Researcher: An isoleucine sits between two acidic residues on a strand of our target, a GCN5 family acetyltransferase from Pseudoalteromonas.

The target sequence is MYSIKQGELKDIAIIEAQIPEFSSPKKLVDIRERLAQSHFLLLISFYHDEPIGYKLGYALSDDIFYSWLGAVLPAHRGHGLAQKMLNAQEAWVKQHHYQRIQVKTMNRFRAMLSMLIKNNYHIIDIEKAISSLDVKIRFEKALEYK

The starting minibinder is MDEDEFSDEIMELVVKNYENVIRFAEEGKSKEFKENVKELLKDKDEDMQLVILQILYVIAYKMYKETDDPELKKQFKKLKKIVEALMQ

Co-folded model of the target and the binder:
């Protein structure tokens, strides 16, 4: 049975070590440096007691939360975990009074692109390297408060 | 497989639409731009149509902001407004 909870940065290393696409797992020191003194949220997906996915974001400003990193182990994809972690992240971000969530991804990550569009994220910027066909796409969702 | 095809389509759209937005603006052909956009949307599902329109909007707006030439700036604004109208 799957569950989603806040977790520890070391769980990221455990998960990334099991993803074949990741030839150089991020070092915890580099993650801590990027997070610096920002407020952050780390969600971990568990299968029983085993960490098998994560979603990490941090405050870009007082008003903007940035969804930075995430992954689900290949064997556990197709069970709606990315959507469930997105929902949990949005709920946490609203609870902590941010106005917007931003996400940057690349055109080659179709599942992420599709999920963001279906969840009402809007493209707000496109960063194209002149000498490359890779594009970085920045999405934003304005959070609604009642 | 479907993920790779979707990603390649997005890549192609971004590259080609930078070129098209610039060309249509430089030539002052906003009517032809509108027809070009309608053709891009043909046979696409709702998600892809929204992606196409958002990409075009961002490109036109970015070019509008970055261009110093007043006439070209006016043309990019026209293209941006055409995309906005199609989003309704």
């Amino acid at each position: 049975m799957y569950s989603i909870k806040q977790g520890e940065l070391k769980d990221i290393a455990i998960i990334e070590a099991q993803i074949p696409e990741f030839s150089s797992p991020k070092k915890l020191v580099d993650i801590r440096e990027r997070l610096a003194q920002s407020h952050f949220l780390l969600l971990i997906s568990f299968y029983h007691d085993e960490p098998i996915g994560y979603k990490l974001g941090y405050a870009l400003s007082d008003d903007i939360f940035y969804s930075w990193l995430g992954a689900v182990l290949p064997a556990h994809r197709g069970h709606g975990l990315a959507q469930k972690m997105l929902n949990a992240q949005e709920a946490w971000v609203k609870q902590h009074h941010y106005q917007r969530i931003q996400v940057k991804t690349m055109n080659r990550f179709r599942a992420m692109l599709s999920m963001l569009i279906k969840n009402n994220y809007h493209i707000i910027d496109i960063e194209k390297a002149i000498s490359s066909l890779d594009v970085k796409i920045r999405f934003e969702k304005a959070l609604e408060y009642k | 497989m479907d993920e790779d095809e979707f990603s390649d389509e997005i890549m192609e759209l971004v590259v080609k639409n930078y070129e098209n937005v610039i060309r249509f603006a430089e030539e002052g052909k906003s009517k032809e731009f509108k027809e070009n956009v309608k053709e891009l949307l043909k046979d696409k599902d709702e998600d892809m149509q929204l992606v196409i329109l958002q990409i075009l909007y961002v490109i036109a707006y970015k070019m509008y902001k970055e261009t110093d030439d007043p006439e070209l700036k006016k043309q990019f604004k026209k293209l941006k407004k055409i995309v906005e109208a199609l989003m309704q």

Modeller: That is Ile126, which the binder's first and third helices both touch. Every structure and binding effect we discuss is a model prediction, not an experimental finding.

Researcher: Is I55N beneficial, detrimental or neutral?

Modeller: Predicted to be very detrimental. Binder Ile55, in the third helix, rests against target Ile126. With asparagine no reliable pose emerges, probably because a polar amide suits that greasy contact poorly.

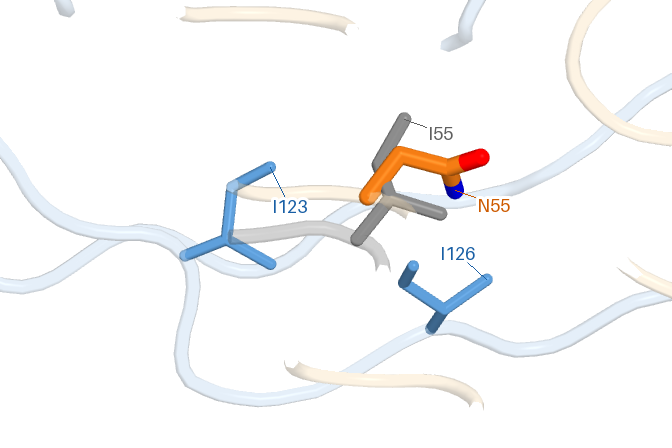
I55N near target Ile123 and Ile126, with the old side chain gray, the new one orange and target residues blue. Dashes in these pictures mark polar contacts in a single prediction; the discussion ignores those that don't recur across predictions.

Researcher: Does F6Y enhance affinity?

Modeller: Yes, predicted affinity rises, making this the current lead. In the first helix, Phe6 lies against target Arg110 and Leu113, whereas tyrosine meets Ser114 and Ile117. Binder Asp8 gains a salt bridge to Arg110 and Ile10 reaches Ile117, suggesting the helix settles into a better position.

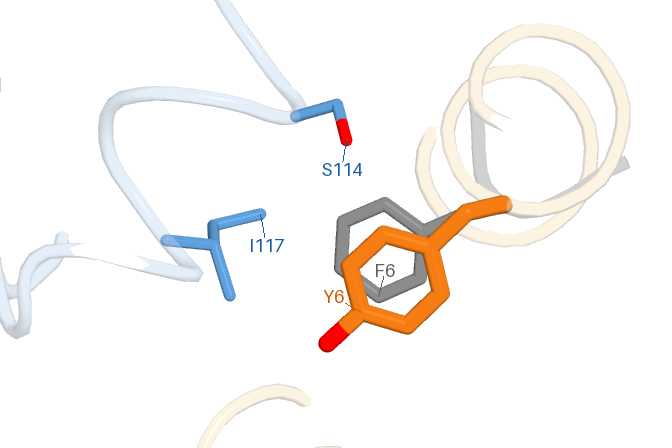
F6Y with target Ser114 and Ile117, the old binder overlaid on the new pose.

Researcher: Does K62E strengthen or weaken the association?

Modeller: It greatly weakens the modelled association, leaving the placement uncertain. Lys62, in the third helix, forms a salt bridge with target Asp125, and glutamate presumably turns that attraction into repulsion.

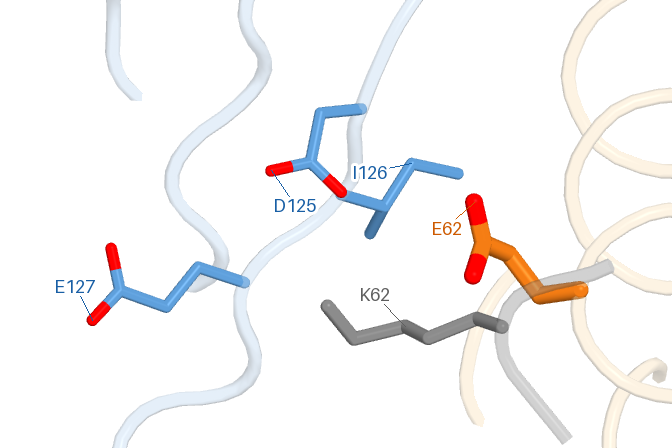
K62E beside target Asp125, Ile126 and Glu127.

Researcher: Will Y6Q let the binder engage more strongly?

Modeller: No, less strongly in the prediction, with no dependable pose. Glutamine likely lacks the nonpolar surface that tyrosine lays over target Ser114 and Ile117.

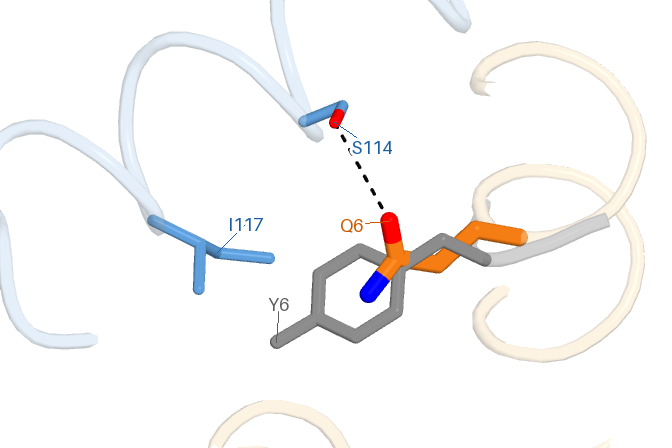
Y6Q beside target Ser114 and Ile117.

Researcher: How would you label E3D+V58L?

Modeller: Strongly detrimental as modelled, and the docking is unresolved. Glu3, in the first helix, pairs with target Lys118, while Val58, in the third, covers the strand from Ile123 to Ile126. Leucine might crowd that strand, but this candidate cannot separate the swaps.

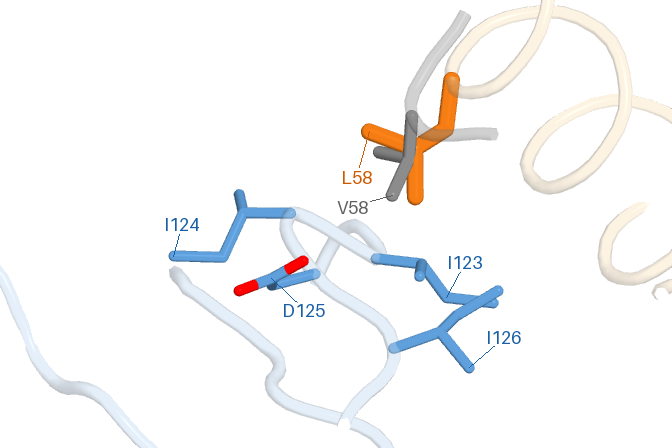
V58L against target Ile123 through Ile126.

Researcher: Is affinity enhanced by E3L+D4E+I10L?

Modeller: No, predicted affinity is diminished. Leu3 still touches target Ser114 but cannot form the Lys118 salt bridge. Glu4 leans more fully on Arg110 than aspartate does, while Leu10 leaves Ile117 and only grazes Leu113 and Ile137. Either loss along this first helix could matter.

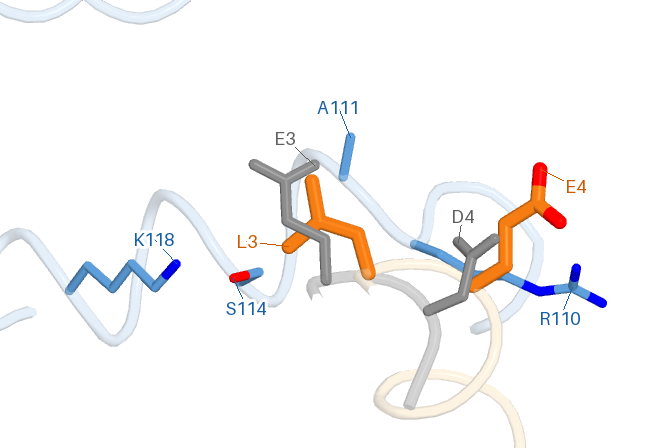
E3L and D4E near target Arg110, Ala111, Ser114 and Lys118.

Researcher: What does E3R+V58L do to the association?

Modeller: It sharply weakens it in the model, and no convincing pose remains. Arginine brings a positive charge toward target Lys118, and leucine again adds bulk against the strand. Both are plausible causes.

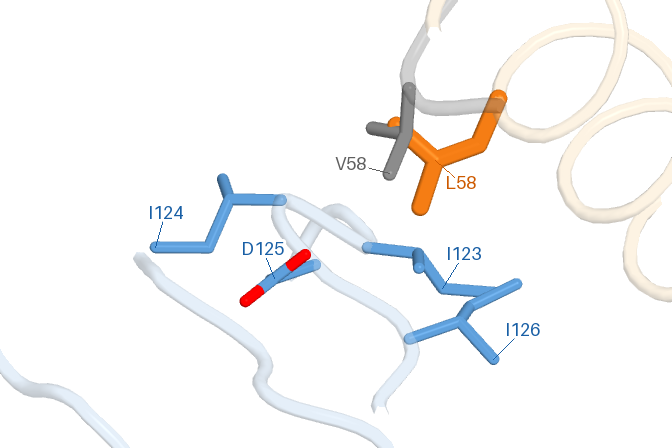
V58L beside the target strand from Ile123 to Ile126.

Researcher: Will V58S+K62F give stronger engagement?

Modeller: No, the expected engagement is much weaker, with the pose in doubt. Serine puts a hydroxyl where valine covers the target's isoleucines, and phenylalanine cannot pair with Asp125. Their separate costs are unknown.

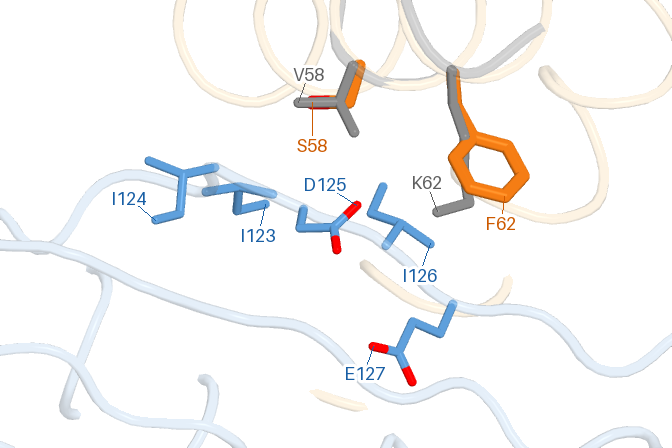
V58S+K62F overlaid on the earlier design's pose, with target Ile123 through Glu127.

Researcher: Which label fits S7V+V58A?

Modeller: Detrimental, by prediction, without a trustworthy pose. Ser7, in the first helix, sits against target Arg110. Valine adds a branch there and removes the hydroxyl, while alanine offers the strand less surface.

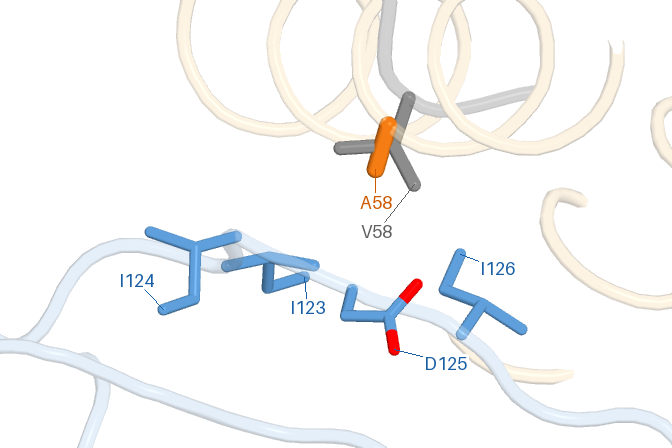
V58A near target Ile123 through Ile126.

Researcher: Does V58A alone enhance affinity?

Modeller: No, computed affinity falls steeply and the placement is unreliable. In this lead, valine's coverage of the target strand seems necessary. The contacts don't explain why adding S7V softens the drop.

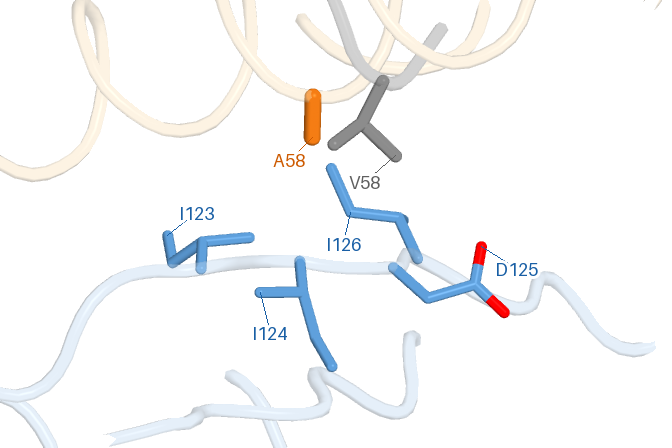
V58A facing target Ile123, Ile124, Asp125 and Ile126.

Researcher: Does E3D alone strengthen or weaken the association?

Modeller: It strengthens the predicted association and joins Tyr6 in the current lead. The shorter acid keeps the salt bridge to target Lys118 and adds a hydrogen bond to Ser114, while binder Ile59 reaches Ile126. This points to V58L as the likely problem in their earlier pairing.

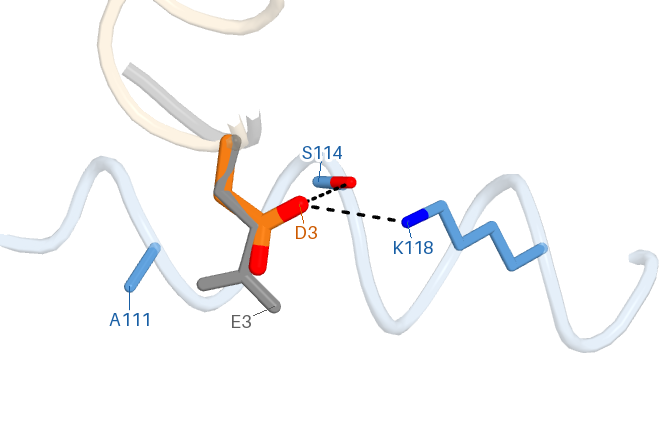
E3D with target Ala111, Ser114 and Lys118.

Researcher: Will S7V+A60S make the binder engage more strongly?

Modeller: No, far less strongly as modelled, with no settled pose. Ser7 now hydrogen-bonds to the backbone of target Arg110 and touches Leu113, and valine has no hydroxyl for that bond. Ala60, in the third helix, makes no consistent target contact, so I suspect S7V, though it isn't isolated.

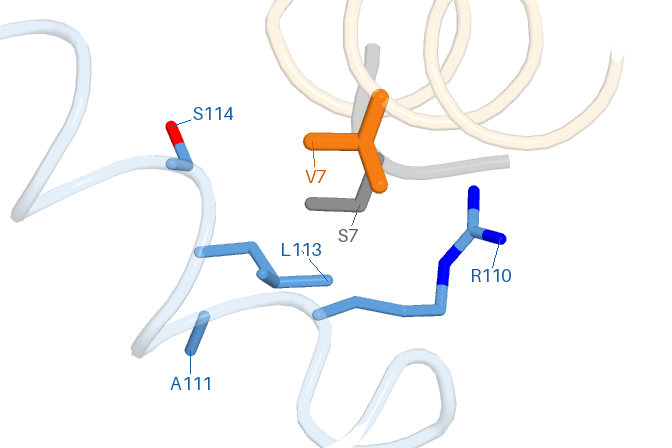
S7V near target Arg110, Ala111, Leu113 and Ser114.

Researcher: Is S7T+K62T beneficial, detrimental or neutral?

Modeller: Predicted to be severely detrimental, and the binder's position is unclear. Thr7 keeps a hydroxyl but may crowd the target helix with its methyl group, while Thr62 gives up the charge that pairs with Asp125.

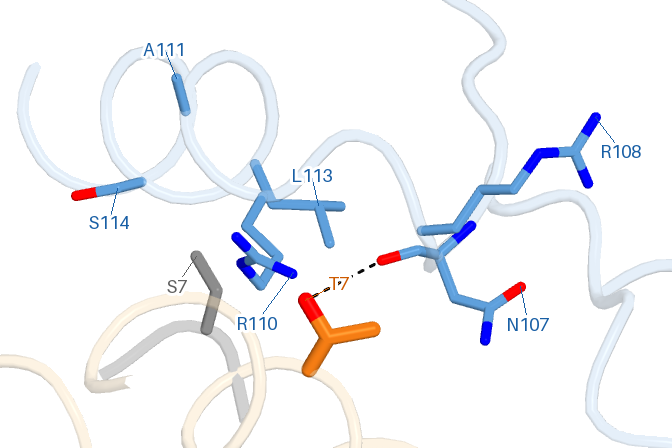
S7T among target Asn107, Arg108, Arg110, Ala111, Leu113 and Ser114.

Researcher: Does S7T+Q54F show enhanced affinity?

Modeller: No, expected affinity is greatly diminished, again without a credible pose. Gln54, in the third helix, touches target His122 and hydrogen-bonds to the Ile123 backbone, which a phenyl ring cannot do. Threonine may also contribute.

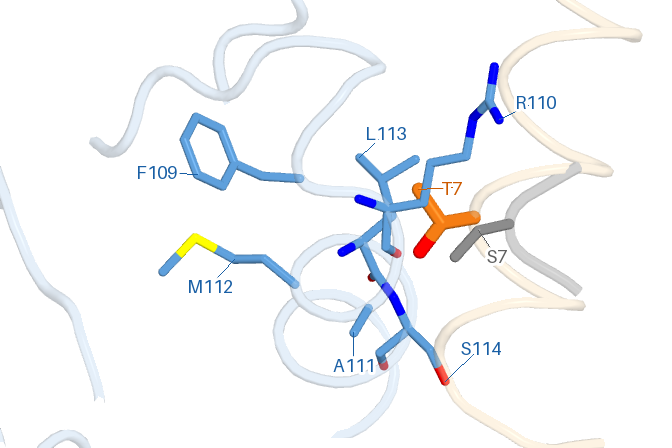
S7T overlaid on the earlier design's pose, with target Phe109 through Ser114.

Researcher: How does D47L+V58A+K62R affect the association?

Modeller: It strengthens the computed association, and all three third-helix swaps enter the current lead. Asp47 has no lasting target contact, but leucine reaches Ile117. Ala58 touches only Asp125 and Ile126. Arg62 keeps the Asp125 salt bridge, adds one to Glu127 and hydrogen-bonds to the Ile126 backbone. Since V58A alone fares badly, its companions probably compensate, though I can't divide the credit.

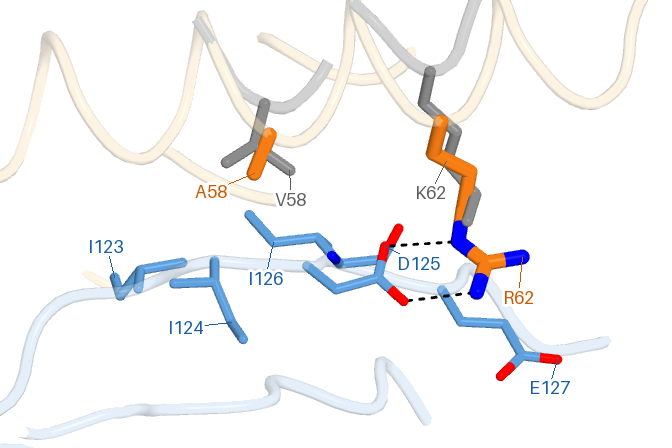
V58A and K62R along target Ile123 through Glu127.

Researcher: Will Y18W let it engage more strongly?

Modeller: No, much less strongly in the model. Tyr18, in the first helix, hydrogen-bonds to the backbone of target Ile126. Tryptophan still touches Ile126 and Lys128 but loses that bond. The binder's Ser7 bond to Arg110 also goes, as do the contacts of Met11 with Leu113 and Ile59 with Ile126, suggesting the larger ring shifts the binder.

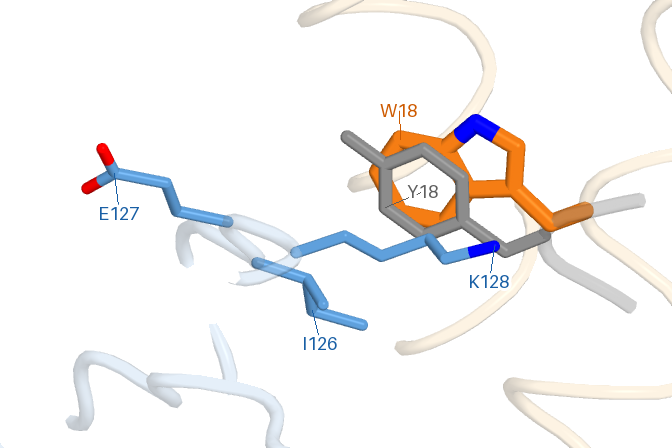
Y18W beside target Ile126, Glu127 and Lys128.

Researcher: What label does Y6L+V14I get?

Modeller: Beneficial, as predicted, so both first-helix swaps join the current lead. Leu6 keeps target Ser114 and Ile117 and adds Lys118. Ile14 stays on Ile126 and trades Val135 for Ile137. Binder Asp3 loses its hydrogen bond to Ser114, so better nonpolar fit may outweigh that loss, though neither swap is isolated.

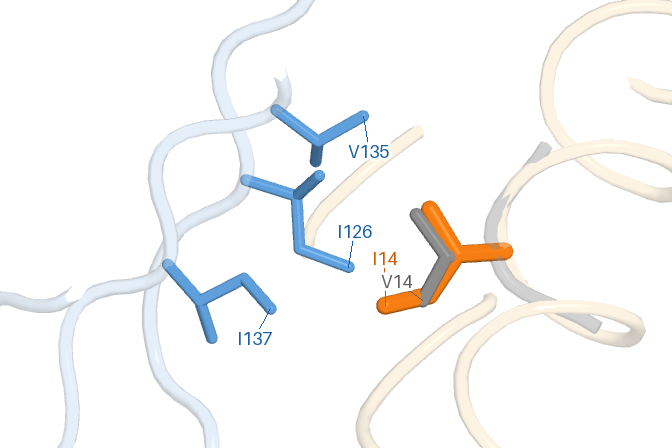
V14I with target Ile126, Val135 and Ile137.

Researcher: Does Q54E enhance affinity?

Modeller: No, predicted affinity is comparable, and the lead keeps glutamine. Glutamate preserves the bond to the target's Ile123 backbone and adds one to His122. Binder Ser7 gains a bond to Ser114, but Asp4 loses its salt bridge to Arg110, so the changes may cancel.

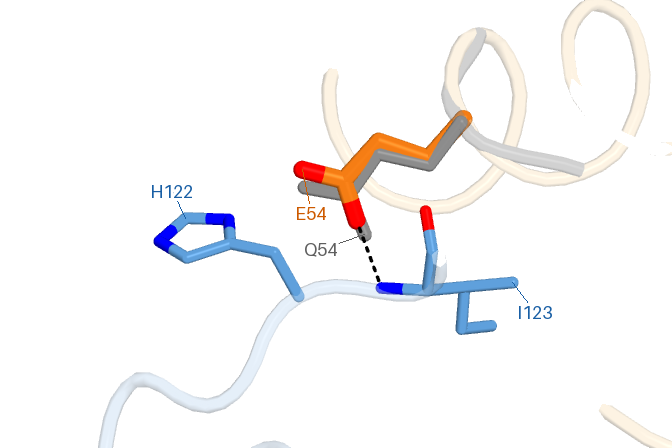
Q54E beside target His122 and Ile123.

Researcher: Does R62H strengthen or weaken the association?

Modeller: Neither, in the prediction, so arginine stays. Histidine replaces the salt bridge to target Asp125 with a hydrogen bond and touches Ile126 and Glu127. Binder Lys65 now forms a salt bridge to Asp125, which may make up the difference.

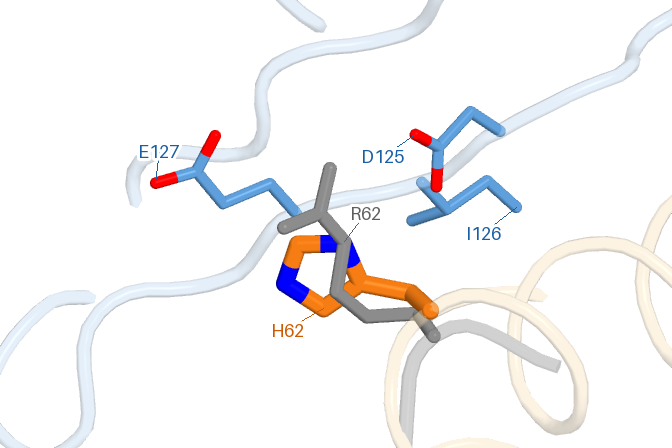
R62H beside target Asp125, Ile126 and Glu127.

Researcher: Which design is best overall?

Modeller: The one carrying E3D+F6L+V14I+D47L+V58A+K62R. Its predicted binding is far better than the starting design's, with a confidently modelled interface.

Its sequence is MDDDELSDEIMELIVKNYENVIRFAEEGKSKEFKENVKELLKDKDELMQLVILQILYAIAYRMYKETDDPELKKQFKKLKKIVEALMQ

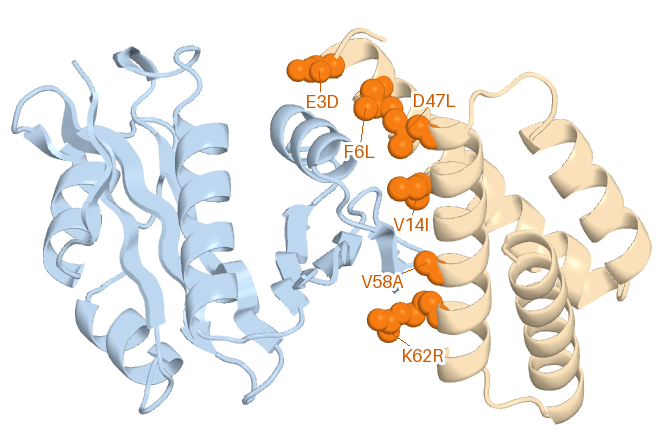
The final complex, target pale blue and binder pale orange, with side chains that differ from the start as orange spheres.

Researcher: What does this target want from a binder?

Modeller: The predictions favor nonpolar cover for two patches. Binder Leu6, Ile10, Leu47 and Val51 gather around target Ile117, while Ile14, Ile55, Ala58 and Ile59 surround Ile126. Position 58 seems to suit a small nonpolar residue, with alanine succeeding only alongside Leu47 and Arg62.

They also favor hydrogen bonds to the target backbone, from Ser7 to Arg110, Tyr18 to Ile126, and glutamine or glutamate at 54 to Ile123. Charges should be complementary, with binder Asp3 facing Lys118, Asp4 and Asp8 facing Arg110, and a basic residue at or near 62 facing Asp125.

They disfavor glutamine at 6, asparagine at 55, tryptophan at 18 and an acid at 62. Branched residues at 7 and leucine at 58 also look unfavorable, though that evidence comes only from combined swaps.